The target is Gph1, with this sequence: MDKISILFDLDGTLTDPYQGITRSICHAMASLGRPLPPQTDLRWCIGPPLKESFSILLESDDDSLVENALVIYRERFGSIGLFENKLYAGIPQALKKLQEACHPLFVATSKPWVYAQRIVDHFGLGQYFNHIHGSELDGTRTDKTSLVSYILNRESLDPSRAVMVGDRRHDMIGATANKVRGIGVLWGFGTQKELTDSGASACIQSPPGLVTAFSKKNSDK

The starting minibinder has this sequence: SGDAERMIELLRRVRDALIETTRALKEVLKIARKRGDPAIADPVKDSIDILIMELYMVRGYRNIVYEQAGDPGDPEEAARDRKIIIELIQ

The predicted pose of the binder on its target:
């Protein structure tokens, strides 16, 4: 039977981190004397490396200022923001069915692995995953291309039998760079156009569709 | 209040202990990497990441205690602590 190793992004794919991330960004900006206007749209910050987002928000490439923002962000994110998070409806059932179909499941997130592990544990999702992979606090493996490459090597995965599931362009770019098929999800923070333009082979409308996407009929395409 | 002051004092002690432990493990990591010993280096690096995450949490708890007490906190202490965390990550 056609077992596929499935790499899942976390933010915008398994969990909705909007509240925790955006409130912690606002906290950091206010603490630096640069409060964001009320109702500033921060959805674009969900997915990309956070240092890049702070560089844009601060209108500065000053590494010292951007690193300071990240430390202040993590003070709130690491204590409160981690748990200002929601599980997407249908995710546990989909993961259970995929595991029952003997698909090896992994988390592949740009988020530091220590935070990702806490979030997965908070929602009781750890039982479904072979391993939780993320970046390091120093920025190592924040880039999805390097993260996917690392996972393929560490887990001894055949790229032709692996799939990356994510909600943003960076997920599809990272997959393509590693000759891994990318599948986009439409319930997160990216658009269908963003996902298709960046290389998604298919897009899924809702979490129950994950099971259909990896069914025997569809898994060889 | 006196409870808030006591909690701040205790959180400072936890912070200092986490910093000291992390610095010692960074020395272990440096030696293990020089020796080419991933059996030590890899789990020590993981432990360092966990301790730095705990350090962020302790700083967050301190901020909550200050907020609940209506206390603006100590900005100079906060700045010194941030500099230390940046050093520990590197």
């Amino acid at each position: 039977m056609d077992k596929i190793s499935i790499l899942f992004d976390l933010d915008g794919t398994l969990t909705d981190p909007y509240q925790g991330i955006t409130r912690s960004i606002c906290h950091a900006m206010a603490s630096l004397g640069r409060p964001l206007p009320p109702q500033t749209d921060l959805r674009w910050c969900i997915g990309p490396p956070l240092k890049e987002s702070f560089s844009i928000l601060l209108e500065s490439d000053d590494d010292s200022l951007v690193e300071n923002a990240l430390v202040i962000y993590r003070e709130r994110f690491g204590s409160i923001g981690l748990f200002e998070n929601k599980l997407y409806a249908g995710i546990p059932q989909a993961l259970k069915k995929l595991q029952e179909a003997c698909h090896p499941l992994f988390v592949a997130t740009s988020k530091p692995w220590v935070y990702a592990q806490r979030i997965v544990d908070h929602f009781g999702l750890g039982q479904y995953f072979n391993h939780i992979h993320g970046s390091e606090l120093d920025g190592t493996r924040t880039d999805k291309t390097s993260l996917v490459s690392y996972i393929l090597n560490r887990e001894s995965l055949d790229p032709s039998r692996a799939v990356m599931v994510g909600d943003r362009r960076h997920d599809m770019i990272g997959a393509t760079a590693n000759k891994v098929r990318g599948i986009g999800v439409l319930w997160g923070f990216g658009t269908q156009k963003e996902l298709t333009d960046s290389g998604a082979s298919a897009c899924i409308q809702s979490p129950p569709g994950l099971v259909t996407a990896f069914s025997k009929k569809n898994s060889d395409k | 209040s006196g409870d808030a002051e006591r909690m701040i004092e205790l959180l400072r002690r936890v912070r200092d202990a986490l910093i000291e432990t992390t610095r010692a493990l960074k020395e272990v990591l440096k030696i293990a990497r020089k020796r080419g010993d991933p059996a030590i280096a890899d789990p020590v690096k993981d432990s360092i990441d966990i301790l730095i995450m705990e350090l962020y949490m302790v700083r967050g708890y301190r901020n909550i205690v200050y907020e609940q007490a209506g206390d603006p906190g100590d900005p100079e202490e906060a700045a010194r602590d941030r500099k230390i965390i940046i050093e520990l990550i590197q």

All structures here, and all verdicts on whether binding rises, falls or holds, are computed rather than measured.

Does the binder substitution D49->R leave the target bound more firmly than the starting design does? No, far less firmly, according to the prediction. D49, on the binder's second helix, lies against target W113 and hydrogen-bonds to it, close to the like charge of target E136. Arginine might seem a good match for that glutamate, but the variant has no reliably modelled placement on the target, so contacts cannot explain the loss. The starting design remains the parent, the best design so far, on which the next step builds.

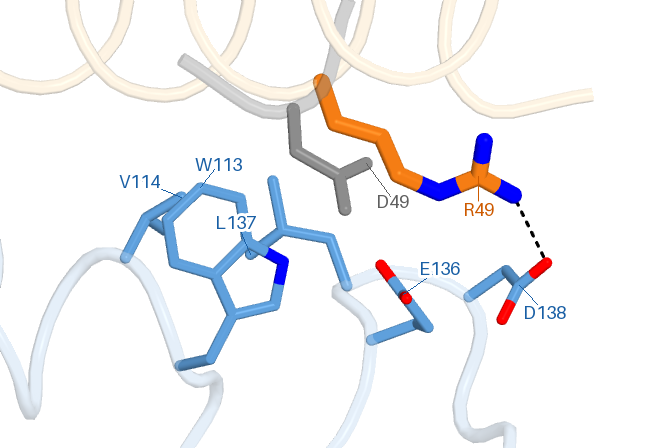
D49->R, with the old side chain in gray, the new one in orange, and target W113, V114, E136, L137 and D138 in blue. Each close-up shows one of several predicted models, with close polar atoms joined by dashes; the text goes by what most predictions agree on, which may be fewer bonds.

Is the D49->N variant a weaker or stronger partner for the target? Apparently neither, as modelled. Asparagine removes the charge and trades the contacts with target W113 for hydrogen bonds to target E136 and the backbone of L137. Meanwhile, binder K45 loses its salt bridge to E136, and binder D46 brings its own negative charge near that residue. Gains and losses may cancel, and the parent keeps D49.

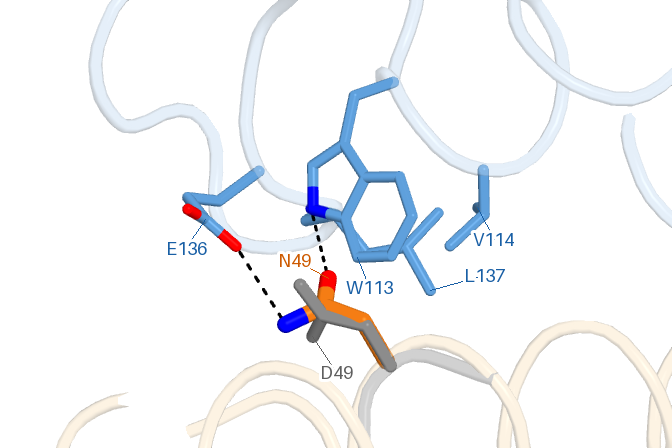
D49->N beside target W113, V114, E136 and L137.

Is M53->Q likely to hurt the interaction with the target? Yes, it is predicted to hurt it badly. M53, on the binder's second helix, rests against target V114, Y115 and R118. Glutamine keeps these neighbors and adds a hydrogen bond to the backbone of target G78. Elsewhere, binder I89 reaches target L137, while binder R82 loses its hydrogen bond to target N68. Burying a polar amide here may cost more than the new bond repays. The substitution is dropped.

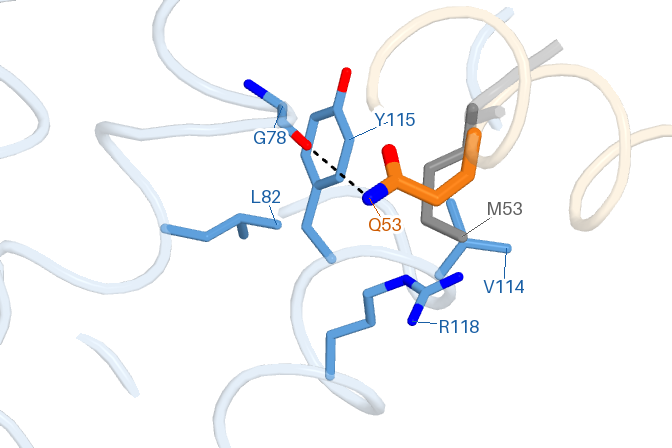
M53->Q among target G78, V114, Y115 and R118.

Does D49->E leave the target bound more firmly than the parent does? Yes, the prediction is for firmer binding. Glutamate gives up aspartate's hydrogen bond to target W113 but still lies against that residue. Longer by one carbon, it also touches target E136 and L137 and hydrogen-bonds to the L137 backbone. The like charge of E136 remains close, and binder M57 loses contact with target R118. Asparagine also reaches that backbone without benefit, so the advantage plausibly comes from combining the bond with broader packing. This variant becomes the parent.

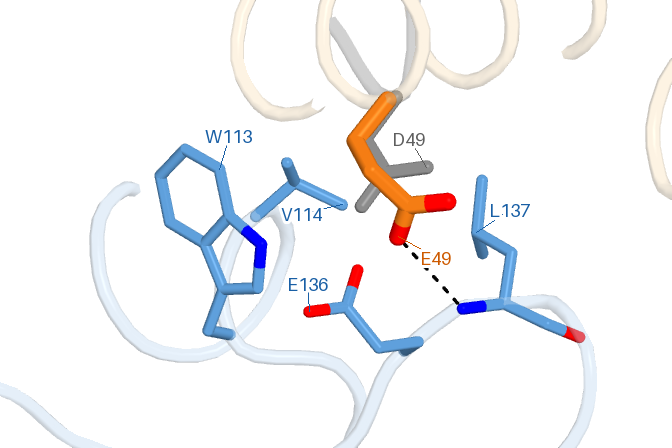
D49->E beside target W113, V114, E136 and L137.

Is the E49->M variant a weaker or stronger partner for the target? Much weaker, it appears from the prediction. Methionine still touches target L137, but loses the packing against W113 and E136 and the backbone hydrogen bond. Binder D46 also ends up near the like charge of target E136. Removing the charge at position 49 seems poor compensation for losing a well-placed polar tip. E49 stays.

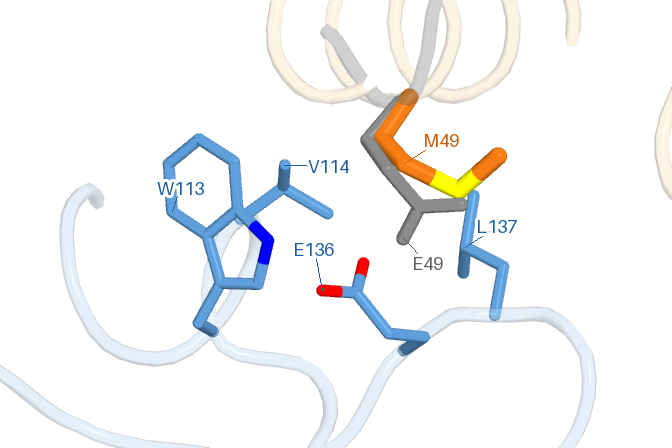
E49->M with target W113, V114, E136 and L137.

Could M53->V hurt the interaction? No, predicted binding stays about the same. The shorter, branched valine keeps contact with target V114 and Y115 and exchanges R118 for L137, while binder I50 gains contact with target V114. Methionine's length therefore seems dispensable, but with no clear gain, the parent retains M53.

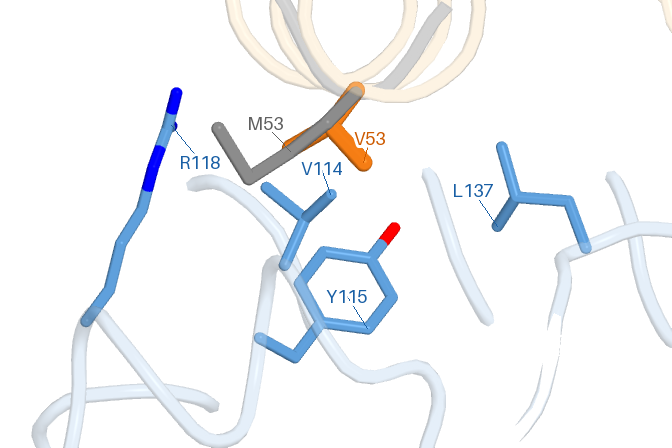
M53->V among target V114, Y115, R118 and L137.

Does N63->S give a firmer hold on the target than the parent has? No, the computed hold is less firm. N63, on the binder's second helix, only grazes target E75, and the shorter serine makes no lasting contact with the target. Binder M57 regains its contact with target R118. Such small changes do not clearly explain the loss, and serine is not carried forward.

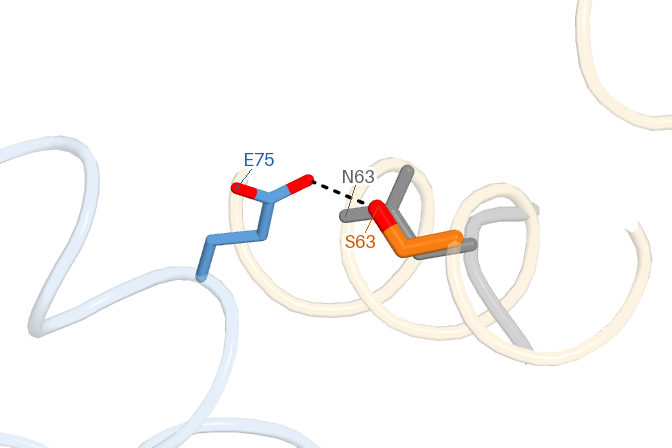
N63->S near target E75.

Does I89->L make the binder a weaker or stronger partner? Neither, by the prediction. I89, near the end of the binder's third helix, sits against the target loop residues L137 and D138. Leucine, equally large but branched differently, touches only L137. The D138 contact seems to matter little when a hydrophobic side chain still meets L137. The parent keeps I89.

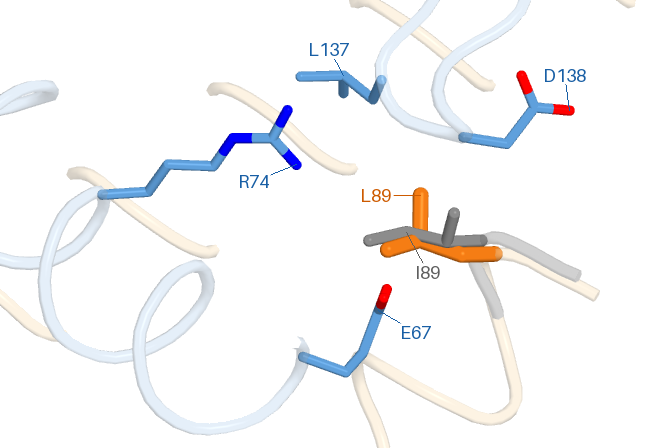
I89->L with target E67, R74, L137 and D138.

Is Y56->W likely to harm the interaction? Yes, a large loss of binding is predicted. Y56, on the binder's second helix, lies across V71, R74 and E75 of a target helix. Tryptophan keeps R74 and E75 but leaves V71 for target Y115. Farther along, binder Y61 parts from target S79, and binder I64 from target I80. This suggests that the larger ring disturbs how the binder helix sits, with costs beyond its own site. Y56 is retained.

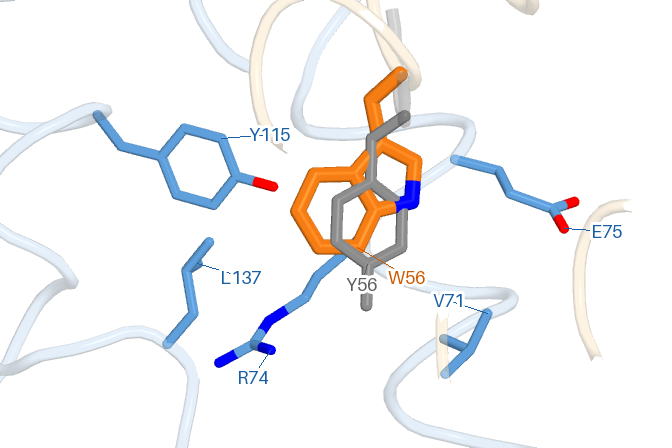
Y56->W among target V71, R74, E75, Y115 and L137.

With M53->I, is the target bound more firmly than by the parent? No, less firmly in the prediction. Isoleucine keeps methionine's contacts with target V114 and Y115 and replaces R118 with L137, just as valine does without penalty. Those contacts alone therefore do not explain the result. Perhaps a side chain that branches next to the backbone has trouble fitting an extra carbon here, whereas methionine can bend. The parent is unchanged.

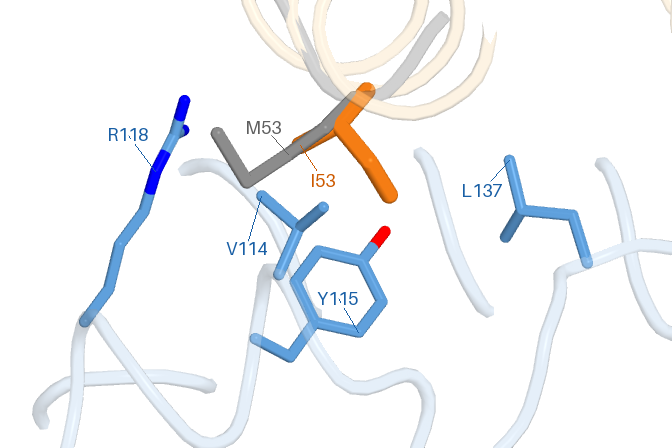
M53->I among target V114, Y115, R118 and L137.

Is the N63->G variant a weaker or stronger partner for the target? Weaker, as modelled. The glancing contact of N63 with target E75 disappears, and binder Y61 loses target S79, although binder M57 picks up target R118. Glycine and serine both tend to support a helix poorly, but asparagine is no strong helix former either, so its greater reach may be what both variants lack. N63 stays.

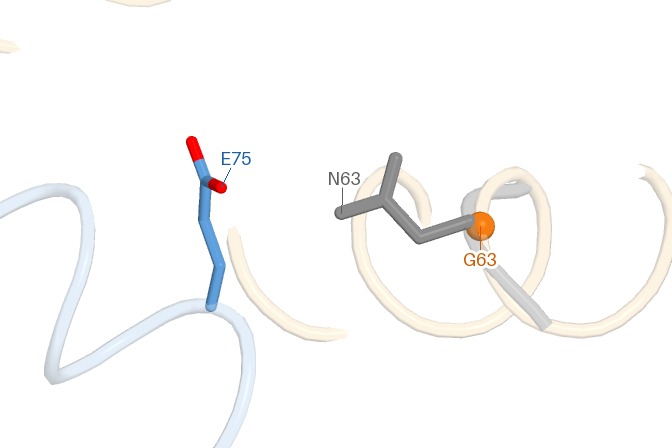
N63->G near target E75.

Would M53->A hurt the interaction with the target? No, it is predicted to help. Alanine touches only target V114, giving up methionine's contacts with Y115 and R118, so no added contact accounts for the gain. One reading is that this spot is tight and prefers a nonpolar group: alanine fits easily, valine and flexible methionine are accommodated, isoleucine is awkward, and glutamine brings both bulk and polarity. This variant, carrying E49 and A53, becomes the parent.

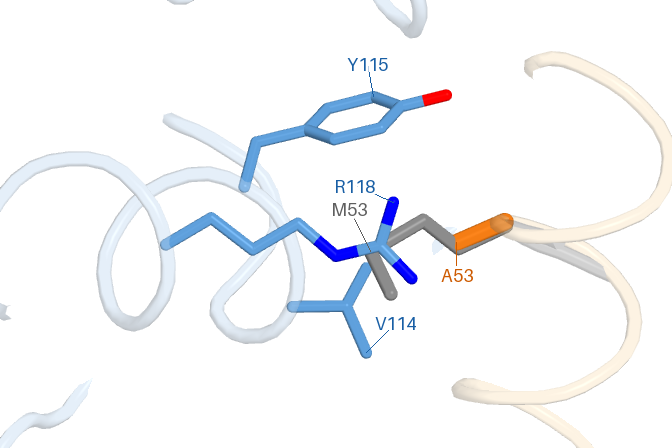
M53->A beside target V114, Y115 and R118.

Does R23->K leave the target bound more firmly than the parent does? No, about as firmly, the prediction says. Position 23 is on the binder's first helix, where neither arginine nor lysine keeps up a contact with the target. The substitution also preserves the positive charge, which fits the lack of effect. The parent keeps R23.

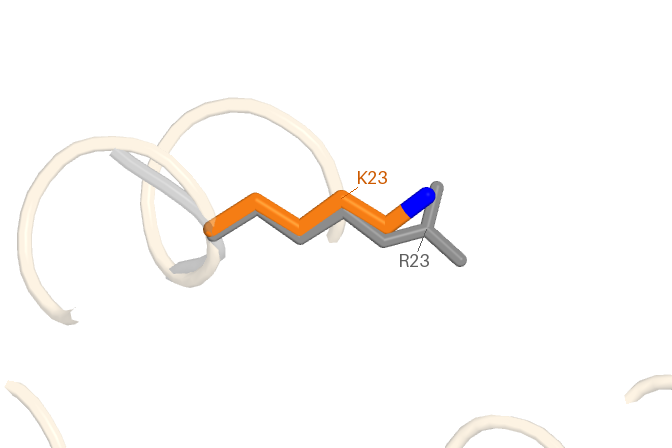
R23->K, with no target residue close enough to be drawn.

Is the binder a weaker or stronger partner with P75->E? Apparently neither, in the computed comparison. Binder position 75 belongs to the third helix and is distinct from the target's E75. Replacing proline frees the backbone and glutamate adds a charge, but neither residue engages the target consistently. The substitution is not kept.

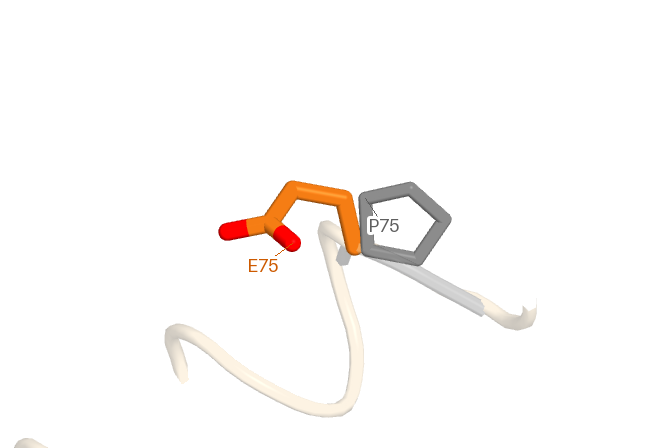
P75->E in the binder, with no target residue near enough to show.

Is I84->M likely to weaken the interaction? No, binding is expected to stay much the same. Although position 84 shares the binder's third helix with residues that meet the target, neither isoleucine nor methionine makes a persistent contact from there. Exchanging these hydrophobic side chains seems tolerated, and I84 remains.

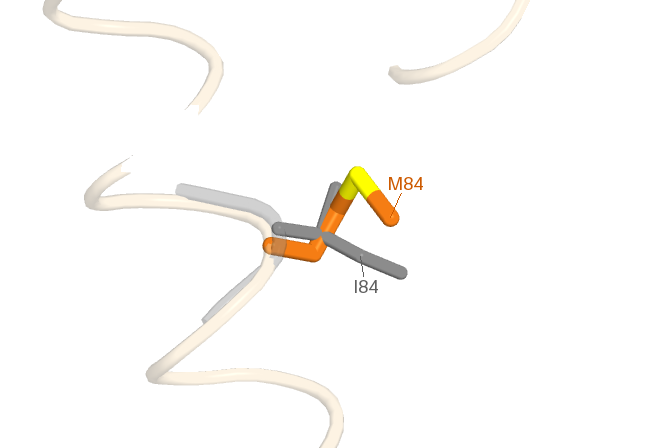
I84->M, with no target residue within drawing range.

Does R82->L hold the target more firmly than the parent does? No, the modelled binding is weaker. In this parent, R82 on the third helix lies against target V71 and I72 and forms a salt bridge with target E75. Leucine preserves that packing and adds target N68, but cannot form the bridge. Binder N63 gains a hydrogen bond to target E75, while binder Y56 loses contact with that residue and binder I89 with target L137. The missing charge pair is a likely cause, perhaps together with the lost packing. R82 stays.

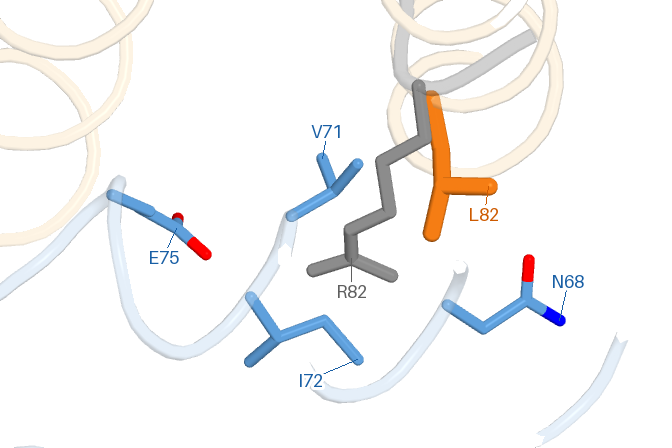
R82->L beside target N68, V71, I72 and E75.

Is the E54->Y variant a weaker or stronger partner for the target? Neither, as far as the prediction shows. E54, on the binder's second helix, forms a salt bridge with target R118, whereas tyrosine finds no stable contact. This bridge seems to contribute little, as is common when water competes for both charges. The parent keeps E54.

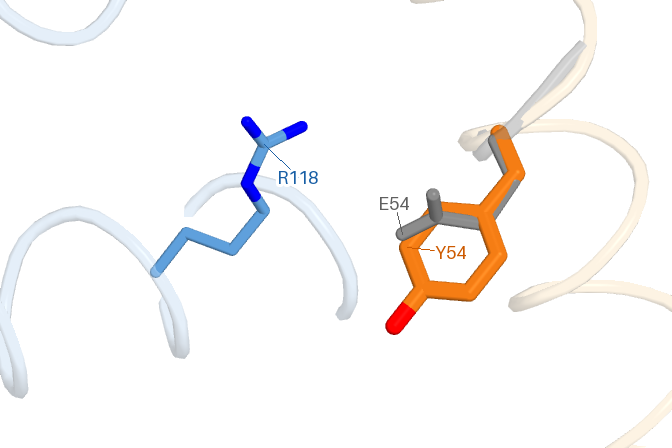
E54->Y near target R118.

The best design overall is D49->E/M53->A, with a confidently modelled interface and far better predicted binding than the starting design. Its sequence is: SGDAERMIELLRRVRDALIETTRALKEVLKIARKRGDPAIADPVKDSIEILIAELYMVRGYRNIVYEQAGDPGDPEEAARDRKIIIELIQ

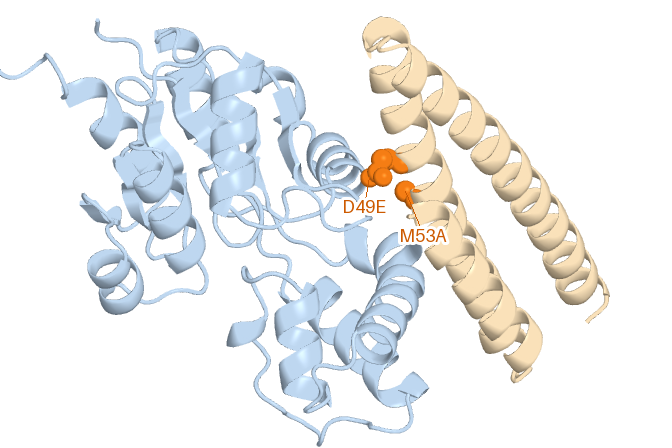
The whole final complex, with the target in pale blue, the binder in pale orange and the side chains of D49->E/M53->A as orange spheres.

The predictions favor a binder that meets Gph1 with its second and third helices. At binder position 49 they favor glutamate, which packs against target W113, E136 and L137 while hydrogen-bonding to the L137 backbone. At 53 they favor small, nonpolar alanine facing target V114. Tyrosine at 56 suits target V71, R74 and E75, and arginine at 82 combines packing against target V71 and I72 with a salt bridge to E75. Asparagine is preferred at 63, for reasons the contacts leave unclear.

Around these positions, the modelled interface includes salt bridges from binder K45 to target E136 and from binder R59 to target E75. Binder D46 and I50 meet target W113, while binder I52, Y61, I64 and I86 meet target L137, S79, I80 and V71, respectively. No step substitutes these binder residues, so their individual importance is unknown. Binder positions 23, 54, 75, 84 and 89 each tolerate the one alternative tried.

For predicted binding, the changes most worth avoiding are arginine or methionine at 49, glutamine at 53 and tryptophan at 56. Isoleucine at 53, serine or glycine at 63 and leucine at 82 carry smaller but clear predicted costs.